Substitutions in a nanobody designed against a HigA antidote protein

The target was a bacterial addiction module antidote protein of the HigA family: MMKRKPTHPGEFVREDILEEFSLSRKQLAELLGVSEKTVSELADQRRGLSPDMALRIGRFTKTNPKTWMNLQITWDLWEASTKKSASIRKVRPFVEPDLVGQS

The starting nanobody, numbered sequentially along its chain, was: EVQLAESGGGLVEPGGSLRLSCAASGRTVKLPIMGWGRQAPGKQRELVATIVGRGITEYVDSVKGRFTISRDNAKNTVYLQMNSLKPEDTAVYYCNAAWRVGIYTSEESWGQGTQVTVSS

Here is the predicted structure of the unmutated complex.
């Protein structure tokens, strides 16, 4: 079971970009060259952070786009593990018979 | 306009640690980007660590795992914890801040610098 629900990438956009840069959703959309709908849906956590948006945000903030993609990966893994935990647990780990030693 | 005051520099042996501090004053607007640059003798100034917003951090490869940037947004103060220092880290370290003044325009400020010397 995942210990804690991670922060959705949209919360970082809302708090660390919109609020900290003092930008409206329309202003950020203009700066990133995307629709206001795209920014609003991401900020409201109705849309995930795409590689395209990670590249745009990374260029705007001078951050590595991978930093933003890792936020999305962390969220996606939590969401999948929460929703499909029973079927995922049916996958048996590979165990190498004669290499299992004492810890 | 925005004044940056660094402290914490000094002389340290290889493998040692220093903690740099920088306080921003003179403006009430948010500083969405703060960071640290350094300039070694005969070199151009380079940014080595930045913090965006409340905790999105970036580092140049040469300091990853050794340096940690953090900030106290309530005090507009940024810190650089420098561990496992090497002689090649010897430089004047400058605090940096950048902020928006219009939709497409920004301003940037640099501090006066604090000397860090790593030598046996």
């Amino acid at each position: 079971m995942m210990k804690r629900k991670p922060t959705h990438p949209g919360e970082f956009v809302r708090e660390d970009i919109l609020e900290e840069f003092s930008l409206s959703r329309k202003q950020l959309a203009e700066l990133l060259g995307v629709s206001e709908k795209t920014v609003s849906e991401l900020a409201d956590q109705r849309r995930g952070l795409s590689p395209d948006m990670a590249l745009r945000i990374g260029r705007f903030t001078k951050t590595n786009p991978k930093t933003w993609m890792n936020l999305q990966i962390t969220w996606d893994l939590w969401e999948a593990s929460t929703k499909k935990s029973a079927s995922i647990r049916k996958v048996r780990p590979f165990v190498e018979p004669d290499l299992v030693g004492q810890s | 306009e925005v004044q940056l005051a660094e402290s914490g520099g000094g002389l340290v042996e290889p493998g040692g640690s220093l903690r740099l501090s920088c306080a921003a004053s003179g403006r009430t607007v948010k500083l969405p980007i703060m960071g640290w640059g350094r300039q070694a003798p005969g070199k151009q100034r380079e940014l080595v660590a930045t913090i965006v917003g409340r905790g999105i951090t970036e580092y140049v490869d040469s300091v990853k795992g050794r340096f940690t940037i953090s900030r106290d947004n309530a005090k507009n103060t940024v810190y650089l914890q420098m561990n496992s220092l090497k002689p090649e880290d010897t430089a004047v370290y400058y605090c940096n801040a950048a902020w928006r003044v219009g939709i497409y325009t920004s301003e940037e400020s640099w501090g006066q610098g604090t000397q860090v010397t790593v030598s046996s």

All structures were predicted, and effects on binding were computed from their interfaces rather than measured.

The first step changed nanobody tyrosine 104 to glycine. This CDR3 tyrosine had hydrogen-bonded to target Glu30 and lain against Leu31. Computed binding went down sharply, and the parent was kept. No reliable complex emerged, plausibly because glycine offers neither a hydroxyl nor a ring.

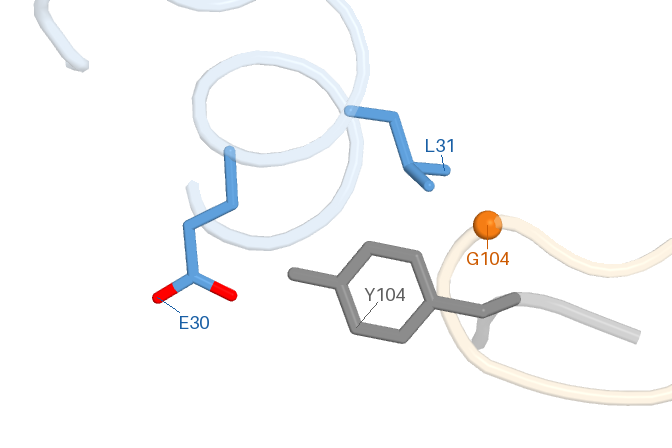
Tyrosine 104 to glycine near target Glu30 and Leu31, with the old side chain gray, the new orange and target residues blue. These views use one predicted model apiece and draw its polar contacts as dashes; the text goes by what most predictions agree on, which may be fewer bonds.

The second step combined isoleucine 33 to asparagine with tyrosine 104 to arginine. Ile33, in CDR1, had rested on target Phe21, and Tyr104 on Glu30 and Leu31. The pair was expected to hurt greatly and was dropped. The binding mode became uncertain; both substitutions put polar groups against hydrophobic surface, and either could have been responsible.

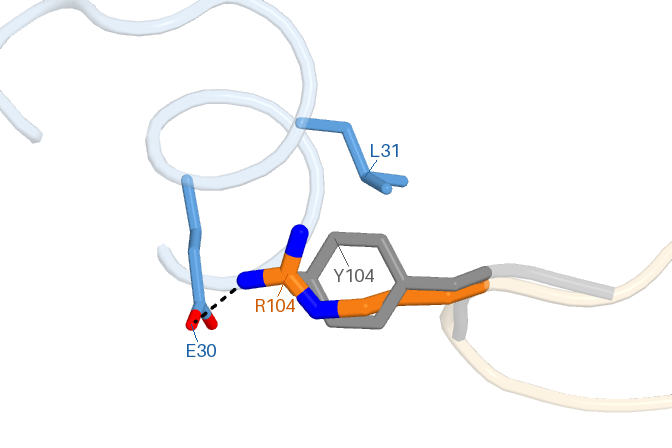
Tyrosine 104 to arginine near target Glu30 and Leu31.

The third step changed glutamate 58 to aspartate in CDR2. The glutamate had touched target Thr63 and Asn64, hydrogen-bonding to the Asn64 backbone and to Thr67. Computed binding went up, and the variant became the parent. Aspartate preserved these interactions, while nanobody Ile33 gained target Thr61, Thr50 reached Thr63, and Val52 exchanged Thr63 for Trp68. The shorter side chain probably let its neighbors settle more snugly.

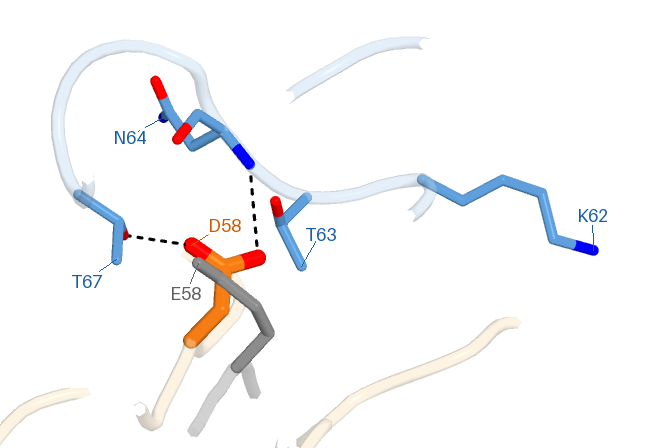
Glutamate 58 to aspartate among target Lys62, Thr63, Asn64 and Thr67.

The fourth step paired glycine 55 to tyrosine with aspartate 58 to threonine. Gly55 had only grazed target Asp16, whereas Asp58 bonded to Asn64 and Thr67. A steep fall in computed binding left the parent in place. Tyrosine added no real contact, threonine lost the hydrogen bonds, and the packing gained in the previous step disappeared. Removing the carboxylate was a likely cause, though it was not tested alone.

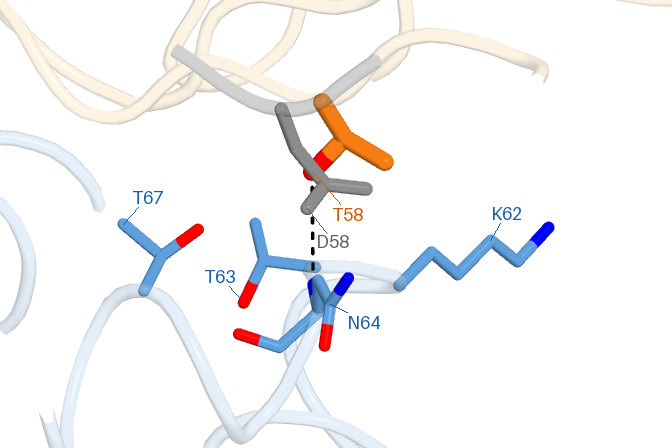
Aspartate 58 to threonine beside target Lys62, Thr63, Asn64 and Thr67.

The fifth step made isoleucine 56 to valine and arginine 100 to leucine. Ile56 had sat against target Phe12, Asp16 and Trp68; Arg100, in CDR3, had touched Phe21 and bonded to the backbone of Phe21 and Ser22. Together they were expected to help, and both were carried forward. Valine kept the same partners and leucine contacted Phe21 and Leu23, although nanobody Val52 left Phe21. Leucine may have suited that hydrophobic patch better than a charged group, but the contributions could not be separated.

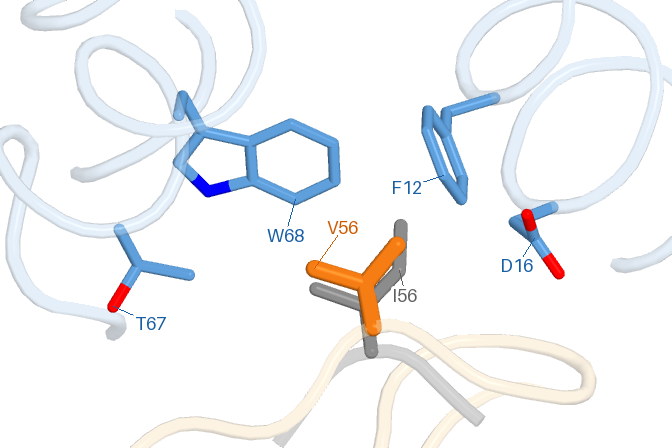
Isoleucine 56 to valine among target Phe12, Asp16, Thr67 and Trp68.

The sixth step introduced glycine 53 to arginine and aspartate 58 to arginine. Gly53 had lain at the fringe of target Asp16 and Glu20, and Asp58 against Thr63, Asn64 and Thr67. Computed binding dropped heavily, so neither was retained. No dependable pose was found. Arginine cannot accept hydrogen bonds as aspartate does, and its bulk may have crowded either site.

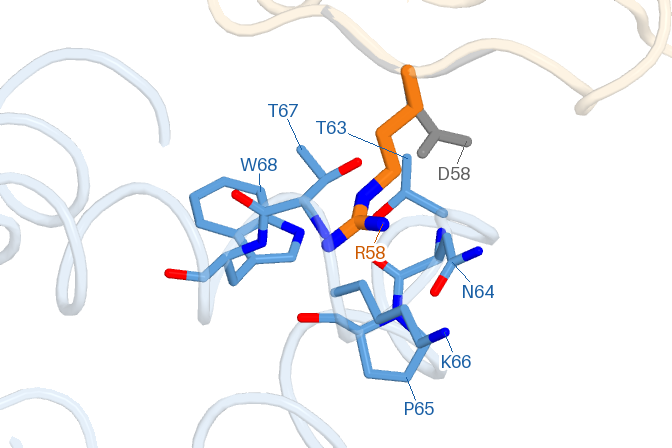
Aspartate 58 to arginine, overlaid on the parent's pose near target Thr63, Asn64, Lys66 and Thr67.

The seventh step joined proline 32 to glutamate with aspartate 58 to leucine. Pro32 had leaned on target Glu20 and Phe21, while Asp58 held Asn64 and Thr67. These were expected to hurt severely, and the parent stood. The nanobody could not be placed reliably, perhaps because the new glutamate repelled Glu20 or because leucine's side chain could form no hydrogen bonds.

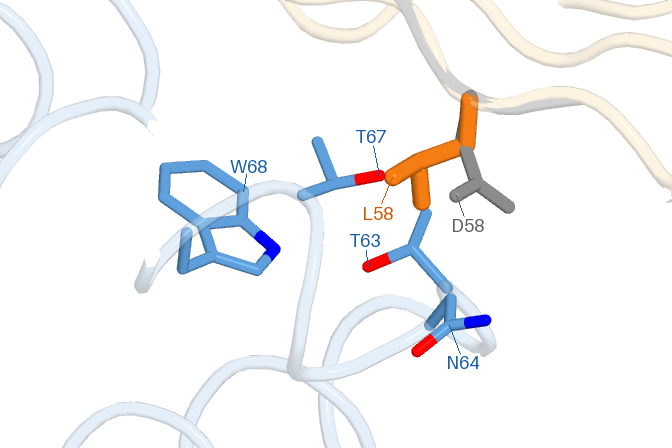
Aspartate 58 to leucine, overlaid on the parent's pose near target Thr63, Asn64, Thr67 and Trp68.

The eighth step changed glycine 53 to threonine and glycine 55 to alanine. Both glycines had skimmed target Asp16, and Gly53 also Glu20. Computed binding went far down, and the pair was discarded. The model gave no trustworthy arrangement, which such faint contacts did not explain. Position 53 may have needed glycine's small size or backbone freedom.

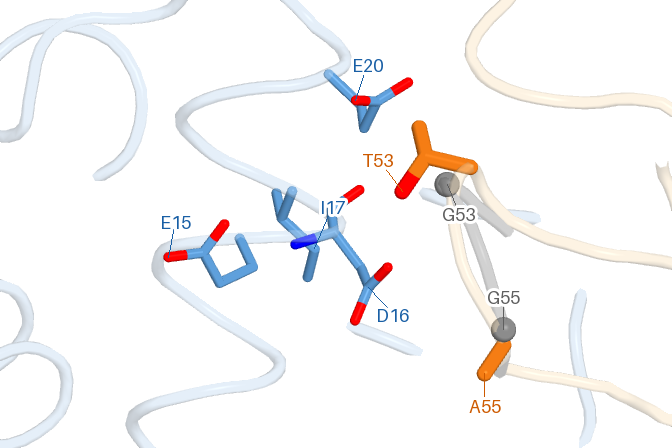
Glycine 53 to threonine and glycine 55 to alanine, overlaid on the parent's pose near target Glu15, Asp16, Ile17 and Glu20.

The ninth step took valine 52 to lysine and valine 56 to lysine. Val52 had met target Thr61 and Trp68, and Val56 had met Phe12, Asp16 and Trp68. The result was a large loss of computed binding, and the valines stayed. No convincing complex formed, presumably because long, charged side chains fitted this largely aromatic surface poorly.

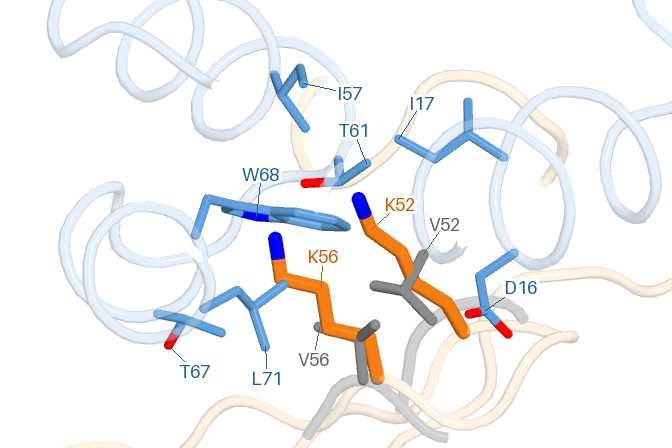
Valine 52 to lysine and valine 56 to lysine, overlaid on the parent's pose near target Asp16, Ile17, Thr61 and Trp68.

The tenth step changed glycine 55 to arginine, where the glycine had scarcely reached target Asp16. The substitution was expected to help and entered the parent. Arginine formed salt bridges with Glu11, Glu15 and Asp16 and lay against Phe12, while nanobody Arg54 gained a salt bridge to target Glu20. A long, positive side chain apparently complemented this acidic helical face in a way that tyrosine and alanine could not.

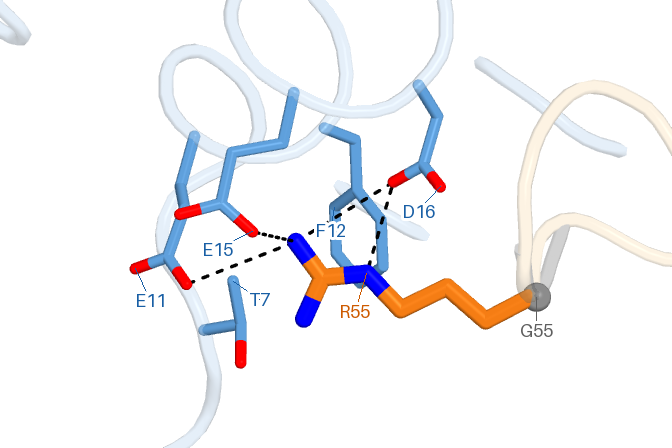
Glycine 55 to arginine near target Glu11, Phe12, Glu15 and Asp16.

The eleventh step combined proline 32 to arginine with leucine 100 to asparagine. Both original residues had touched target Phe21, with Pro32 also on Glu20 and Leu100 on Leu23. Computed binding went down, and the parent was unchanged. Arg32 stayed on Phe21 and bonded to its backbone, and nanobody Tyr104 reached target Gln27, but Asn100 made no lasting contact. Lost hydrophobic packing may have outweighed these gains.

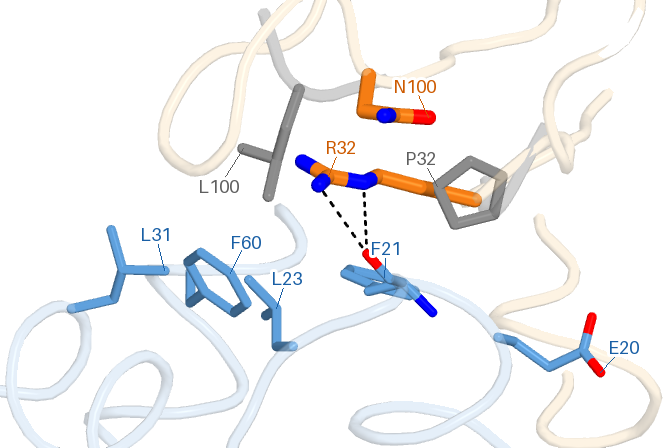
Proline 32 to arginine and leucine 100 to asparagine near target Glu20, Phe21 and Leu23.

The twelfth step changed arginine 55 to lysine. The arginine had engaged target Glu11, Phe12, Glu15 and Asp16. Computed binding held about level, and arginine was kept. Lysine retained all but Glu11 and added a backbone hydrogen bond to Asp16, though nanobody Arg54 lost its salt bridge. Either long, basic residue seemed adequate.

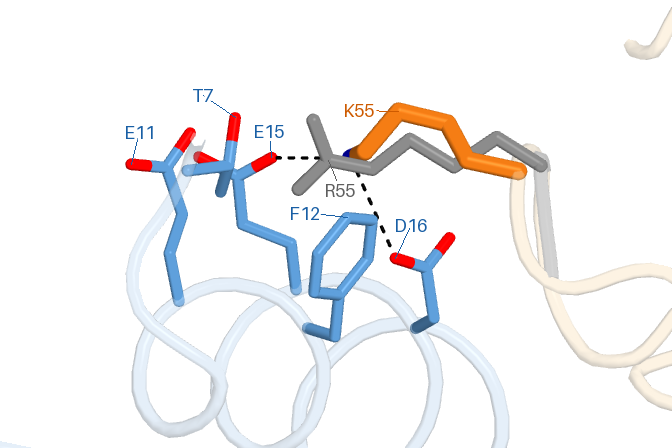
Arginine 55 to lysine near target Glu11, Phe12, Glu15 and Asp16.

The thirteenth step changed arginine 54 to leucine. Arg54 had formed a salt bridge with target Glu20 and bonded through its own backbone to Asp16. The substitution was expected to make little difference and was not adopted. Leucine kept the backbone bond and still rested on Glu20, suggesting that the charge was dispensable.

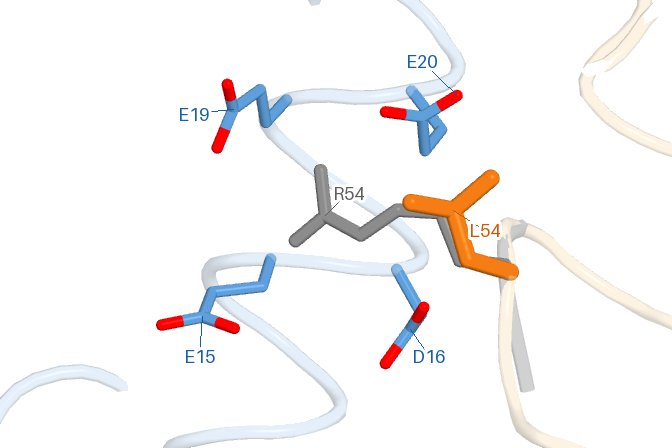
Arginine 54 to leucine near target Glu15, Asp16, Glu19 and Glu20.

The fourteenth step changed arginine 54 to asparagine, again replacing a partner of target Asp16 and Glu20. Computed binding hardly moved, and the parent remained. Asparagine hydrogen-bonded to Glu20, and the backbone bond to Asp16 persisted, so the main chain probably mattered more here than the side chain.

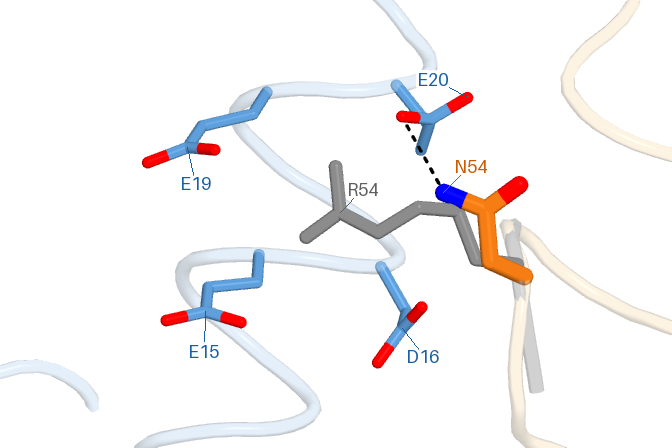
Arginine 54 to asparagine near target Glu15, Asp16, Glu19 and Glu20.

The fifteenth step changed lysine 30 to arginine in CDR1, where the lysine had lain against target Glu20. This was expected neither to help nor to hurt appreciably, and lysine was retained. Arginine added a salt bridge to Glu20, perhaps too exposed to solvent to contribute much.

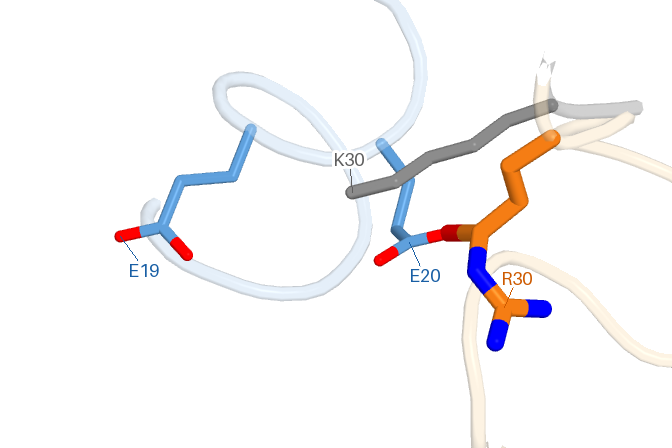
Lysine 30 to arginine near target Glu19 and Glu20.

The sixteenth step paired glycine 53 to arginine with isoleucine 103 to alanine. Gly53 had bordered target Asp16 and Glu20, and Ile103 had touched Gln27. Computed binding went down steeply, and both were rejected. Ala103 still met Gln27, and Arg53 formed salt bridges with Glu15, Asp16 and Glu20. However, nanobody Arg54 lost its backbone bond to Asp16 and its packing on Glu20, and Val52 left Trp68. The new arginine may have displaced CDR2, although the smaller residue at 103 could have contributed.

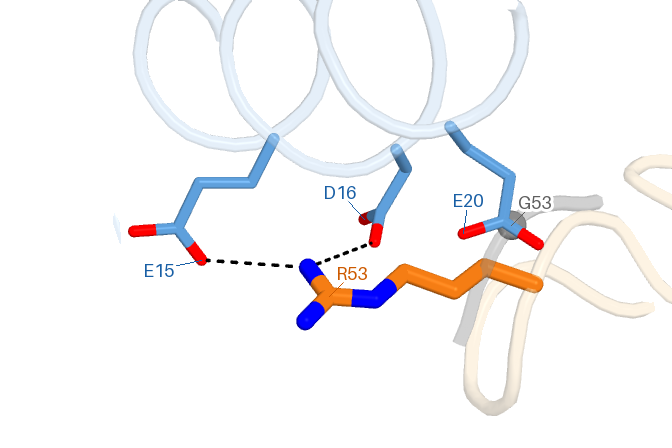
Glycine 53 to arginine near target Glu15, Asp16 and Glu20.

The best design carried glycine 55 to arginine, isoleucine 56 to valine, glutamate 58 to aspartate and arginine 100 to leucine. Its interface was modelled with confidence, and its computed binding was far above that of the starting nanobody.

Its sequence was: EVQLAESGGGLVEPGGSLRLSCAASGRTVKLPIMGWGRQAPGKQRELVATIVGRRVTDYVDSVKGRFTISRDNAKNTVYLQMNSLKPEDTAVYYCNAAWLVGIYTSEESWGQGTQVTVSS

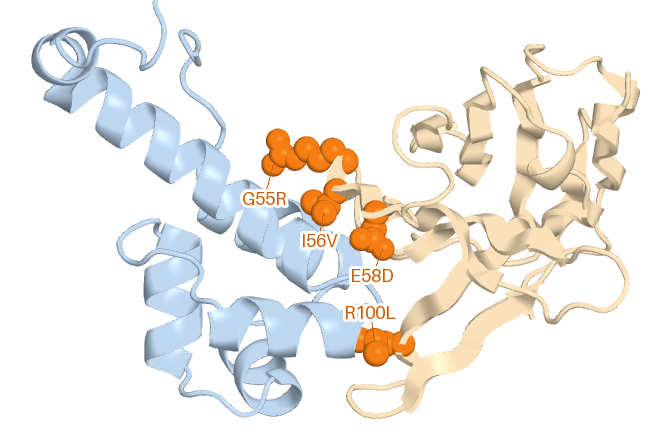
The whole final complex, with the target pale blue, the nanobody pale orange and side chains differing from the start as orange spheres.

Overall, the predictions favored an interface centered on CDR2: arginine or lysine at 55 facing target Glu15 and Asp16, compact hydrophobic residues at 52 and 56 against Trp68 and its neighbors, and aspartate at 58 bonding to Asn64 and Thr67. They also favored nonpolar residues at 32, 33 and 100 around target Phe21, and tyrosine at 104 beside Glu30. Position 54 tolerated varied side chains, and position 30 either lysine or arginine. The changes to avoid were stripping the side chain from 104 and, on the evidence of paired substitutions only, enlarging Gly53, removing the carboxylate at 58, or making the hydrophobic positions polar or charged.